Biochemist: Which surface does this minibinder cover on its target, a bacterial DNA-binding ferritin-like protein?

Target: MLTQETPKTSSPAASAPAAGANQVALALGKLLADTHALYLKTHGYHWNVRGPQFPALHHLFEEQYKSLWASLDEIAERIRALGALAPQGYASMANLTGVKDGDPHWSAQEMLRDLLSDHEQVCGTVKAAIQAAEAAGDAATVDLLNDRLAAHEKQAWMLRATLAPN

Starting binder: MTKKEKIIKKMKELQDSISYSLSMLLLYNIGFDDEELKKYFSKEEYEKMKKAYEEYMKEYEEKYG

Modelled complex:
């Protein structure tokens, strides 16, 4: 290191929103992309799932993708309220998300395990966004994110219960 | 508490977030029968859930049967 840039030290109240609105918007952008990818995957599994559990899984995946779809506006419009543009477009979402596409050839059990893993991963994204919003003093975003966390935990529970062994 | 009792407790905690038809479908898929469900749900709740399930299965049969 040839030079050291000391982080600017200023009064906490005046100029150092540690995560700031920009950092909150970036965290929400990651969450938006994860949520969009999970919506697409769940919608696709709703079409493609097969086997004796089809009536239950067709219904479960439909309720789950509708819930995910409805949350997209809530997240994106919060990004806009913070003064940023929401990520949009297939390529932008794919570059931001850690959620993978899945596979229509997988069995019902593989689809369930895949979705469960995704909801757990997205819980992590939500928790990271909560940390950013708390650091910025952004109570409205924390409130939205607590609702998102509870929703993903509920969806994960339903998937886990559907996979439940004896 | 048994595994089935834990599932019922959790289902009731989440009831405002889960449609009646989906609740019934999941409970049947897990292995509950109607006599068990009548033990865990009030008569009124059971009848609402059963009606929603039957409407869903009718629509399902019309679409895919």
């Amino acid at each position: 290191m040839l030079t050291q840039e000391t982080p600017k030290t200023s009064s906490p109240a005046a100029s150092a929103p540690a995560a700031g609105a920009n950092q909150v918007a970036l965290a929400l952008g990651k969450l938006l992309a994860d949520t969009h990818a999970l919506y697409l995957k769940t919608h696709g599994y709703h079409w493609n799932v097969r086997g004796p559990q089809f009536p239950a899984l067709h219904h479960l995946f439909e309720e789950q993708y509708k819930s995910l779809w409805a949350s997209l506006d809530e997240i994106a419009e919060r990004i806009r309220a913070l003064g940023a543009l929401a990520p949009q477009g297939y390529a932008s979402m794919a570059n931001l998300t850690g959620v993978k596409d899945g596979d229509p050839h997988w069995s019902a059990q593989e689809m369930l395990r895949d979705l469960l893993s995704d909801h757990e991963q997205v819980c992590g994204t939500v928790k990271a966004a909560i940390q950013a919003a708390e650091a910025a003093g952004d109570a409205a975003t924390v409130d939205l994110l607590n609702d998102r966390l509870a929703a993903h935990e509920k969806q994960a529970w339903m998937l886990r219960a559907t996979l439940a062994p004896n | 508490m048994t595994k089935k009792e834990k599932i019922i407790k959790k289902m009731k905690e989440l009831q405002d977030s889960i449609s009646y038809s989906l609740s019934m479908l999941l409970l049947y898929n897990i292995g509950f029968d109607d006599e068990e469900l009548k033990k865990y749900f009030s008569k009124e709740e059971y009848e609402k859930m059963k009606k929603a399930y039957e409407e869903y299965m009718k629509e399902y049969e019309e679409k895919y049967g």

Structural biologist: It covers two mostly helical stretches, Q53 to E63 and E153 to N166. The binder's first helix lies along target W157, its second meets target H59 and L60, and its fourth reaches target F54, P55 and H58. Every structure and every verdict on binding here comes from computation, not measurement.

Biochemist: What happens with L14->A and L22->H in the binder?

Structural biologist: The predicted effect is negative. L14 originally rests against target K154 and W157, and L22 against target H59, L60 and E63. The variant cannot be placed reliably, so its contacts are unknown, but a shorter alanine and a more polar histidine could each weaken nonpolar packing.

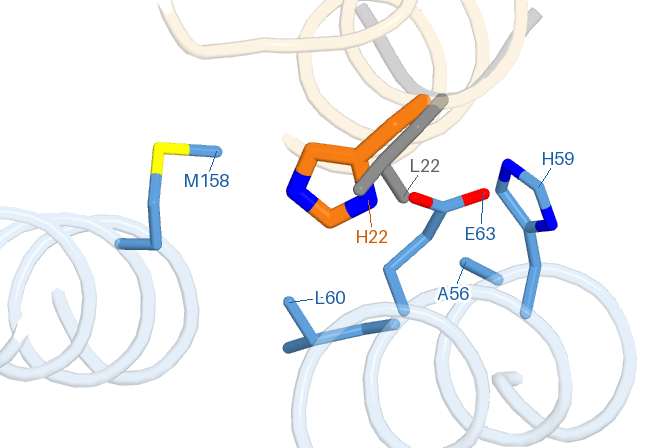
Binder L22->H near target H59, L60 and E63, with the old side chain gray, the new one orange and target residues blue. The close-ups each come from a single predicted structure, whose polar contacts are dashed; the text goes by what most predictions agree on, which may be fewer bonds.

Biochemist: And I7->F with S19->R?

Structural biologist: This pair also has a negative predicted effect. I7 touches target W157, and S19 hydrogen-bonds to target E63. Arginine might seem a natural partner for glutamate, but either larger side chain could crowd the interface. No dependable pose emerges to settle it.

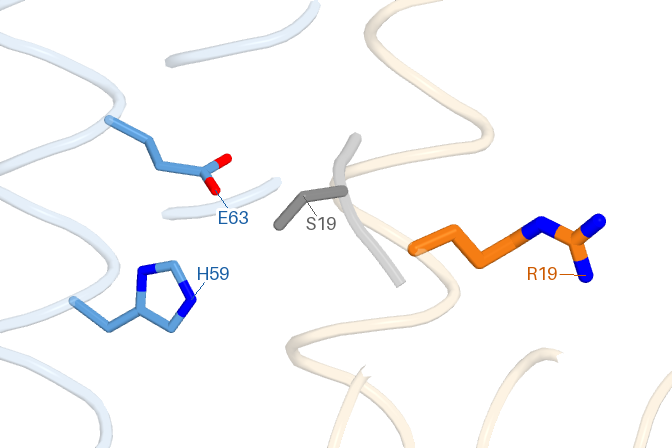
Binder S19->R, overlaid on the earlier pose, beside target H59 and E63.

Biochemist: How about L14->G with L22->H?

Structural biologist: Again the prediction is negative, with the new contacts uncertain. Glycine removes the side chain that meets target K154 and W157 and may loosen the helix. Histidine appears in both designs that shrink L14, however, so it could account for either result.

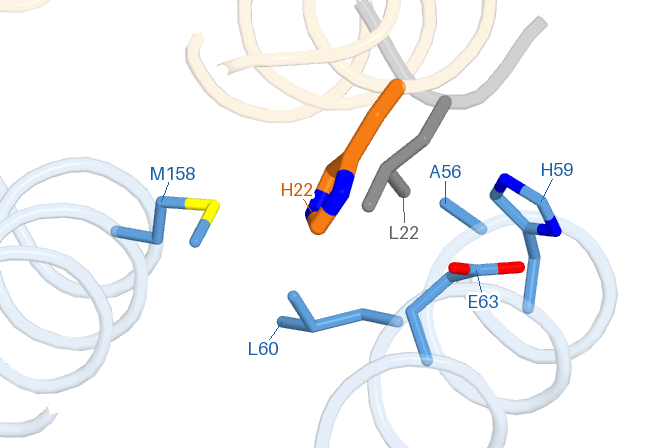
Binder L22->H among target A56, H59, L60, E63 and M158.

Biochemist: What do L25->K and Y56->I do?

Structural biologist: Their predicted effect is negative, so the start remains the working design. There, L25 lies against target A56 and H59, while binder Y56 touches H59 and hydrogen-bonds to the target's P55 backbone. The variant's placement is unclear, but isoleucine cannot form that bond, and lysine brings charge to a packing position.

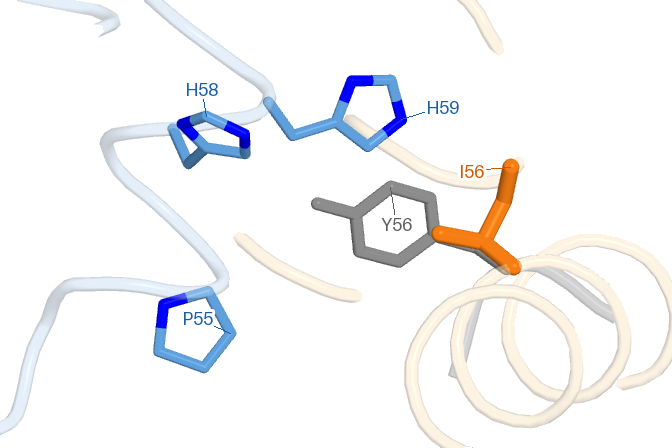
Binder Y56->I, overlaid on the earlier pose, near target P55, H58 and H59.

Biochemist: What about K3->R with Y64->F?

Structural biologist: The predicted effect is positive, and both enter the working design. K3 hydrogen-bonds to the backbone of target N166, whereas R3 bonds to the backbone of target A161 and A164 and leans on A164 and P165. F64 keeps the ring contacts with target F54 and H58 but gives up the hydrogen bond to H58. Arginine's branched tip may suit the exposed carbonyls at this helix end, though neither substitution is isolated.

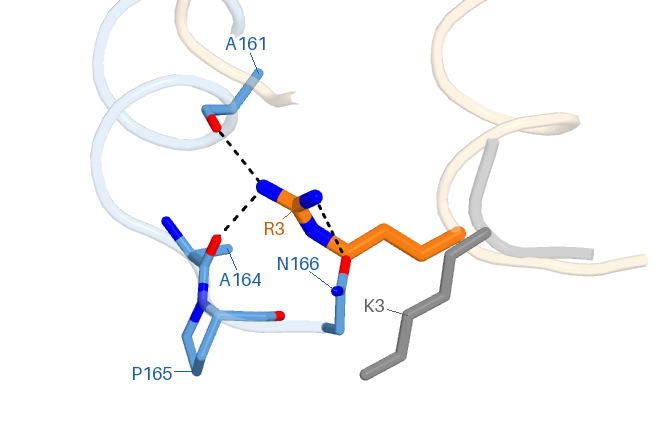
Binder K3->R beside target A161, A164, P165 and N166.

Biochemist: And L14->Y alone?

Structural biologist: It comes out positive in the prediction and is kept. Like leucine, tyrosine meets target K154 and W157, although binder S17 loses its backbone hydrogen bond to K154. The broader ring plausibly covers the tryptophan and the lysine's nonpolar stem better.

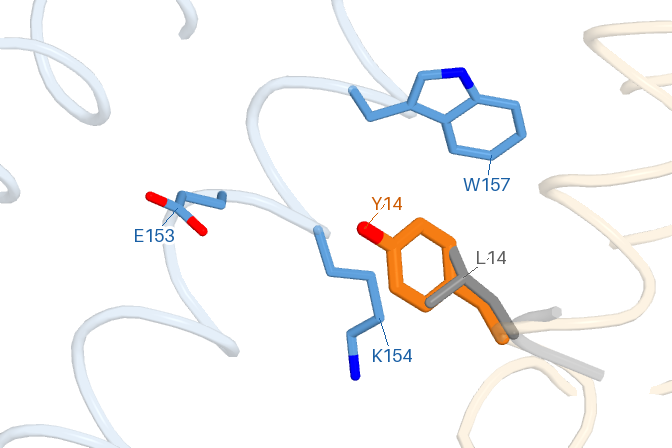
Binder L14->Y near target E153, K154 and W157.

Biochemist: What follows from Y14->Q and Y56->T?

Structural biologist: A strongly negative predicted effect, with no trustworthy pose. Glutamine removes the ring against target K154 and W157, and threonine is probably too short to replace tyrosine's bond to target P55. Either loss could matter.

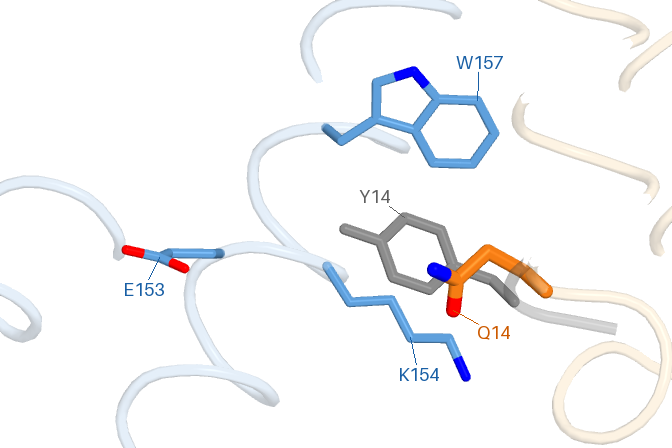
Binder Y14->Q near target E153, K154 and W157.

Biochemist: How does I30->M fare?

Structural biologist: The predicted effect is neutral, so I30 stays. Both side chains touch target A161. Elsewhere, binder Y56 gains packing against target P55, and R3 loses packing against target A164. This spot seems to accept either nonpolar shape.

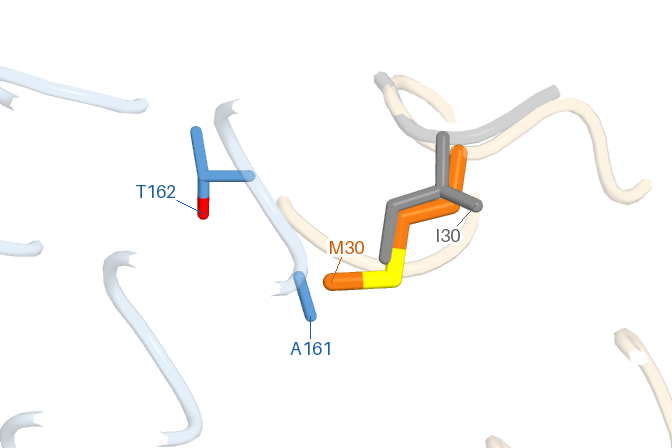
Binder I30->M beside target A161 and T162.

Biochemist: And I18->T together with Y60->F?

Structural biologist: The prediction is positive, and the working design takes both. T18 retains isoleucine's contact with target M158 and adds a hydrogen bond to target K154. Binder F60 keeps target F54 and P55 and also reaches H58. Binder M11 and Y14 now meet M158, and S17 regains its backbone bond, although I30 leaves target A161. Threonine may suit this partly polar site, but the credit belongs to the pair.

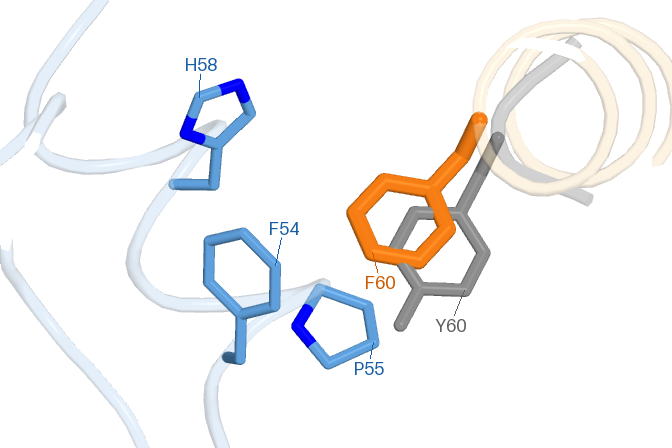
Binder Y60->F near target F54, P55 and H58.

Biochemist: What does S19->M do?

Structural biologist: Its predicted effect is negative. Serine's hydrogen bond to target E63 gives way to packing against target K154 and M158. Binder M11 and Y14 lose M158, and the backbone bond to K154 shifts from S17 to Y14. Methionine appears to sacrifice a polar anchor while competing with its neighbors.

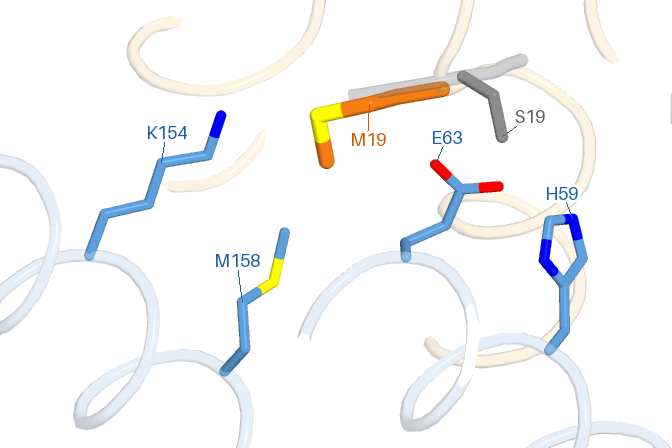
Binder S19->M among target H59, E63, K154 and M158.

Biochemist: What about R3->A with L22->Y?

Structural biologist: Here the predicted effect is strongly negative. Alanine loses arginine's bonds to the target backbone and makes no lasting contact. Y22 still meets target H59 and L60, reaches M158 and hydrogen-bonds to T162, but lacks leucine's contact with E63 and backbone bond to H59. Binder M11 and Y14 also lose M158. The new contacts apparently do not repay the losses.

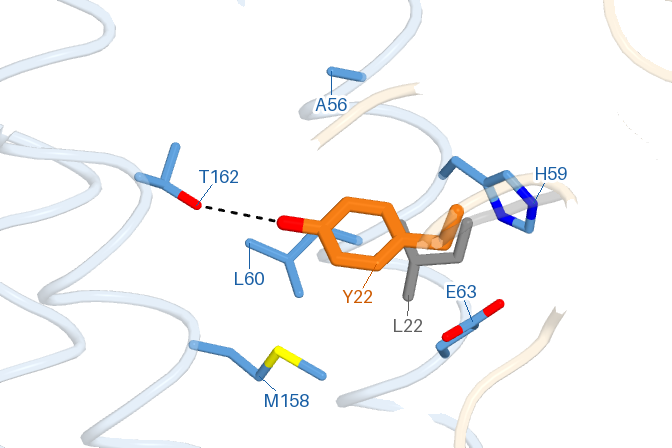
Binder L22->Y among target H59, L60, E63, M158 and T162.

Biochemist: And Y14->E with L22->K?

Structural biologist: This design is strongly negative in the prediction and has no reliable placement. Y14 covers target K154, W157 and M158, while L22 sits against target H59, L60 and E63. The new charges look complementary to K154 and E63, but burying them probably costs more than salt bridges would return.

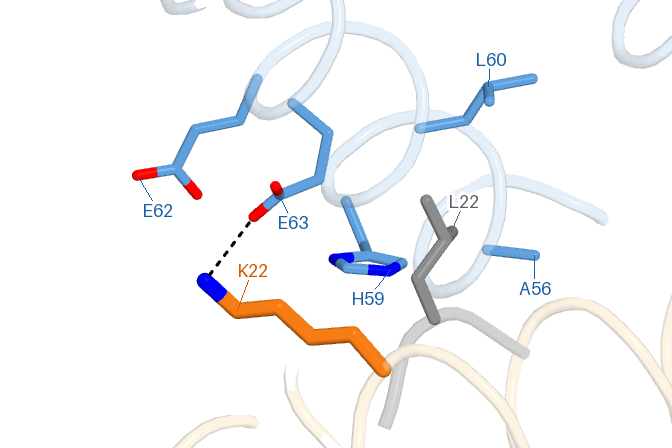
Binder L22->K near target H59, L60, E62 and E63.

Biochemist: How do S17->G and L26->Q fare?

Structural biologist: They have a large negative predicted effect. Glycine loses serine's hydrogen bonds to target K154, and T18 loses its bond there too. Q26 trades leucine's packing against target L60 for a bond to the target's A56 backbone. A looser loop, lost nonpolar contact or both may be responsible.

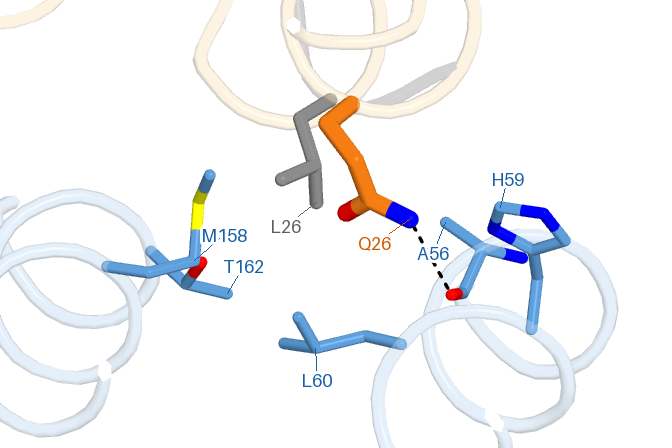
Binder L26->Q near target A56, H59 and L60.

Biochemist: What about N29->V?

Structural biologist: The predicted effect is positive, and valine joins the working design. Asparagine touches target Q53 and A56, valine only Q53, but binder I30 regains target A161 and Y56 gains packing against target P55. The local contacts don't explain the gain; the binder may settle better overall.

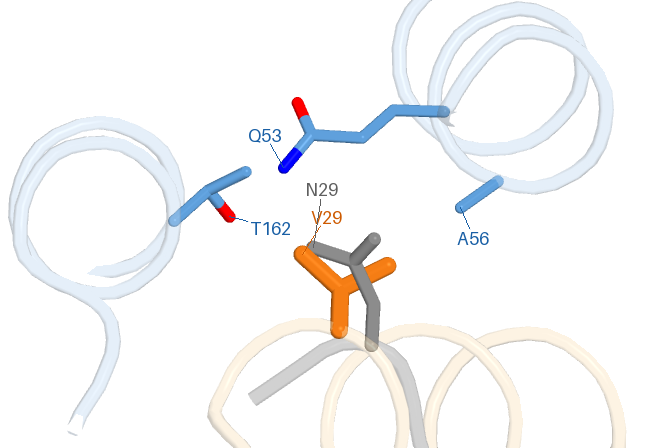
Binder N29->V near target Q53, A56 and T162.

Biochemist: And L25->F?

Structural biologist: That substitution gives a negative prediction. Phenylalanine keeps leucine's contacts with target A56 and H59 and adds P55, but binder Y56 loses both its hydrogen bond and its packing there. The larger ring seems to displace a useful neighbor.

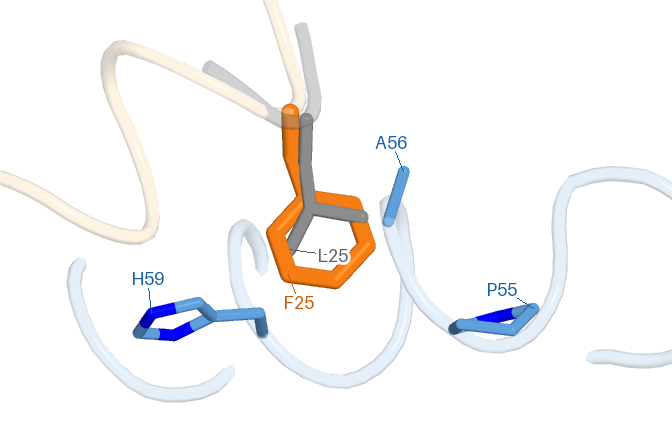
Binder L25->F beside target P55, A56 and H59.

Biochemist: What happens with V29->T and Y56->A?

Structural biologist: The predicted effect is strongly negative, and the new contacts are unresolved. V29 touches target Q53, and threonine is similar in size, whereas alanine removes the tyrosine that engages target P55 and H59. That makes Y56 the likelier cause, though it is never changed alone.

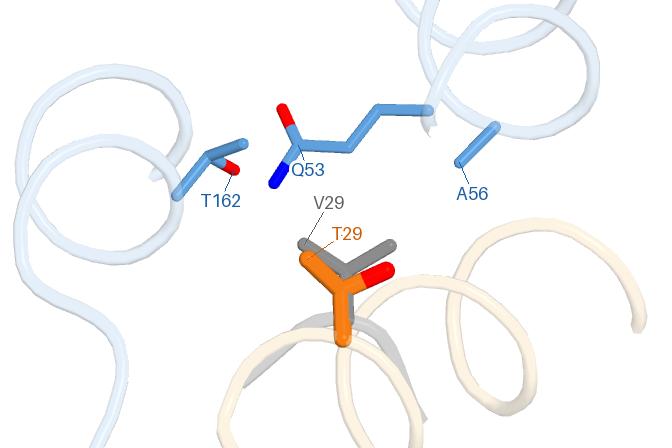
Binder V29->T, overlaid on the earlier pose, near target Q53, A56 and T162.

Biochemist: Which design is best overall?

Structural biologist: The one carrying K3->R, L14->Y, I18->T, N29->V, Y60->F and Y64->F. Its predicted binding is far better than the start's, and its interface is modelled with confidence.

Final binder: MTRKEKIIKKMKEYQDSTSYSLSMLLLYVIGFDDEELKKYFSKEEYEKMKKAYEEYMKEFEEKFG

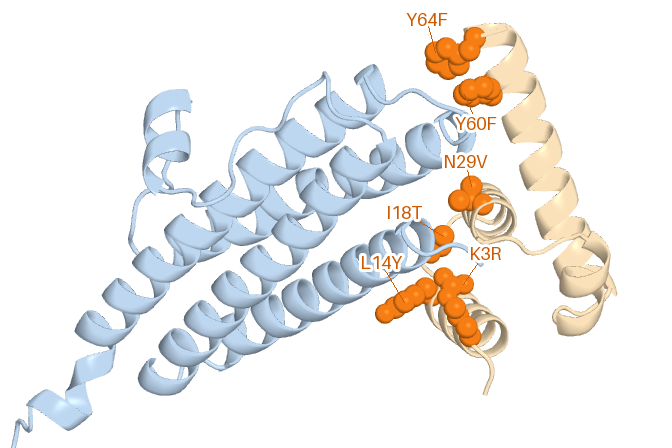
The final complex, with the target pale blue, the binder pale orange and side chains that differ from the start as orange spheres.

Biochemist: So what does this target want from a binder?

Structural biologist: The predictions favor nonpolar cover over target W157 and M158, supplied by binder I7, M11 and an aromatic residue at 14. Beside it, they favor small hydroxyl side chains at binder 17 to 19, hydrogen-bonding to target K154 and E63. Leucines at binder 22, 25 and 26 suit the patch around target A56, H59 and L60, with valine preferred over asparagine at 29. Binder Y56 offers both a ring and a bond to the target's P55 backbone. Phenylalanines at binder 60 and 64 against target F54, and arginine at 3 against the target's C-terminal backbone, also belong to the favored design, although they, like T18, are supported only in pairs.

The predictions disfavor designs that shrink the central packing residues or make them polar or charged, though that evidence also comes from paired substitutions. They likewise argue against extra bulk at binder 19 or 25, where new contacts come at the expense of existing hydrogen bonds and neighboring packing.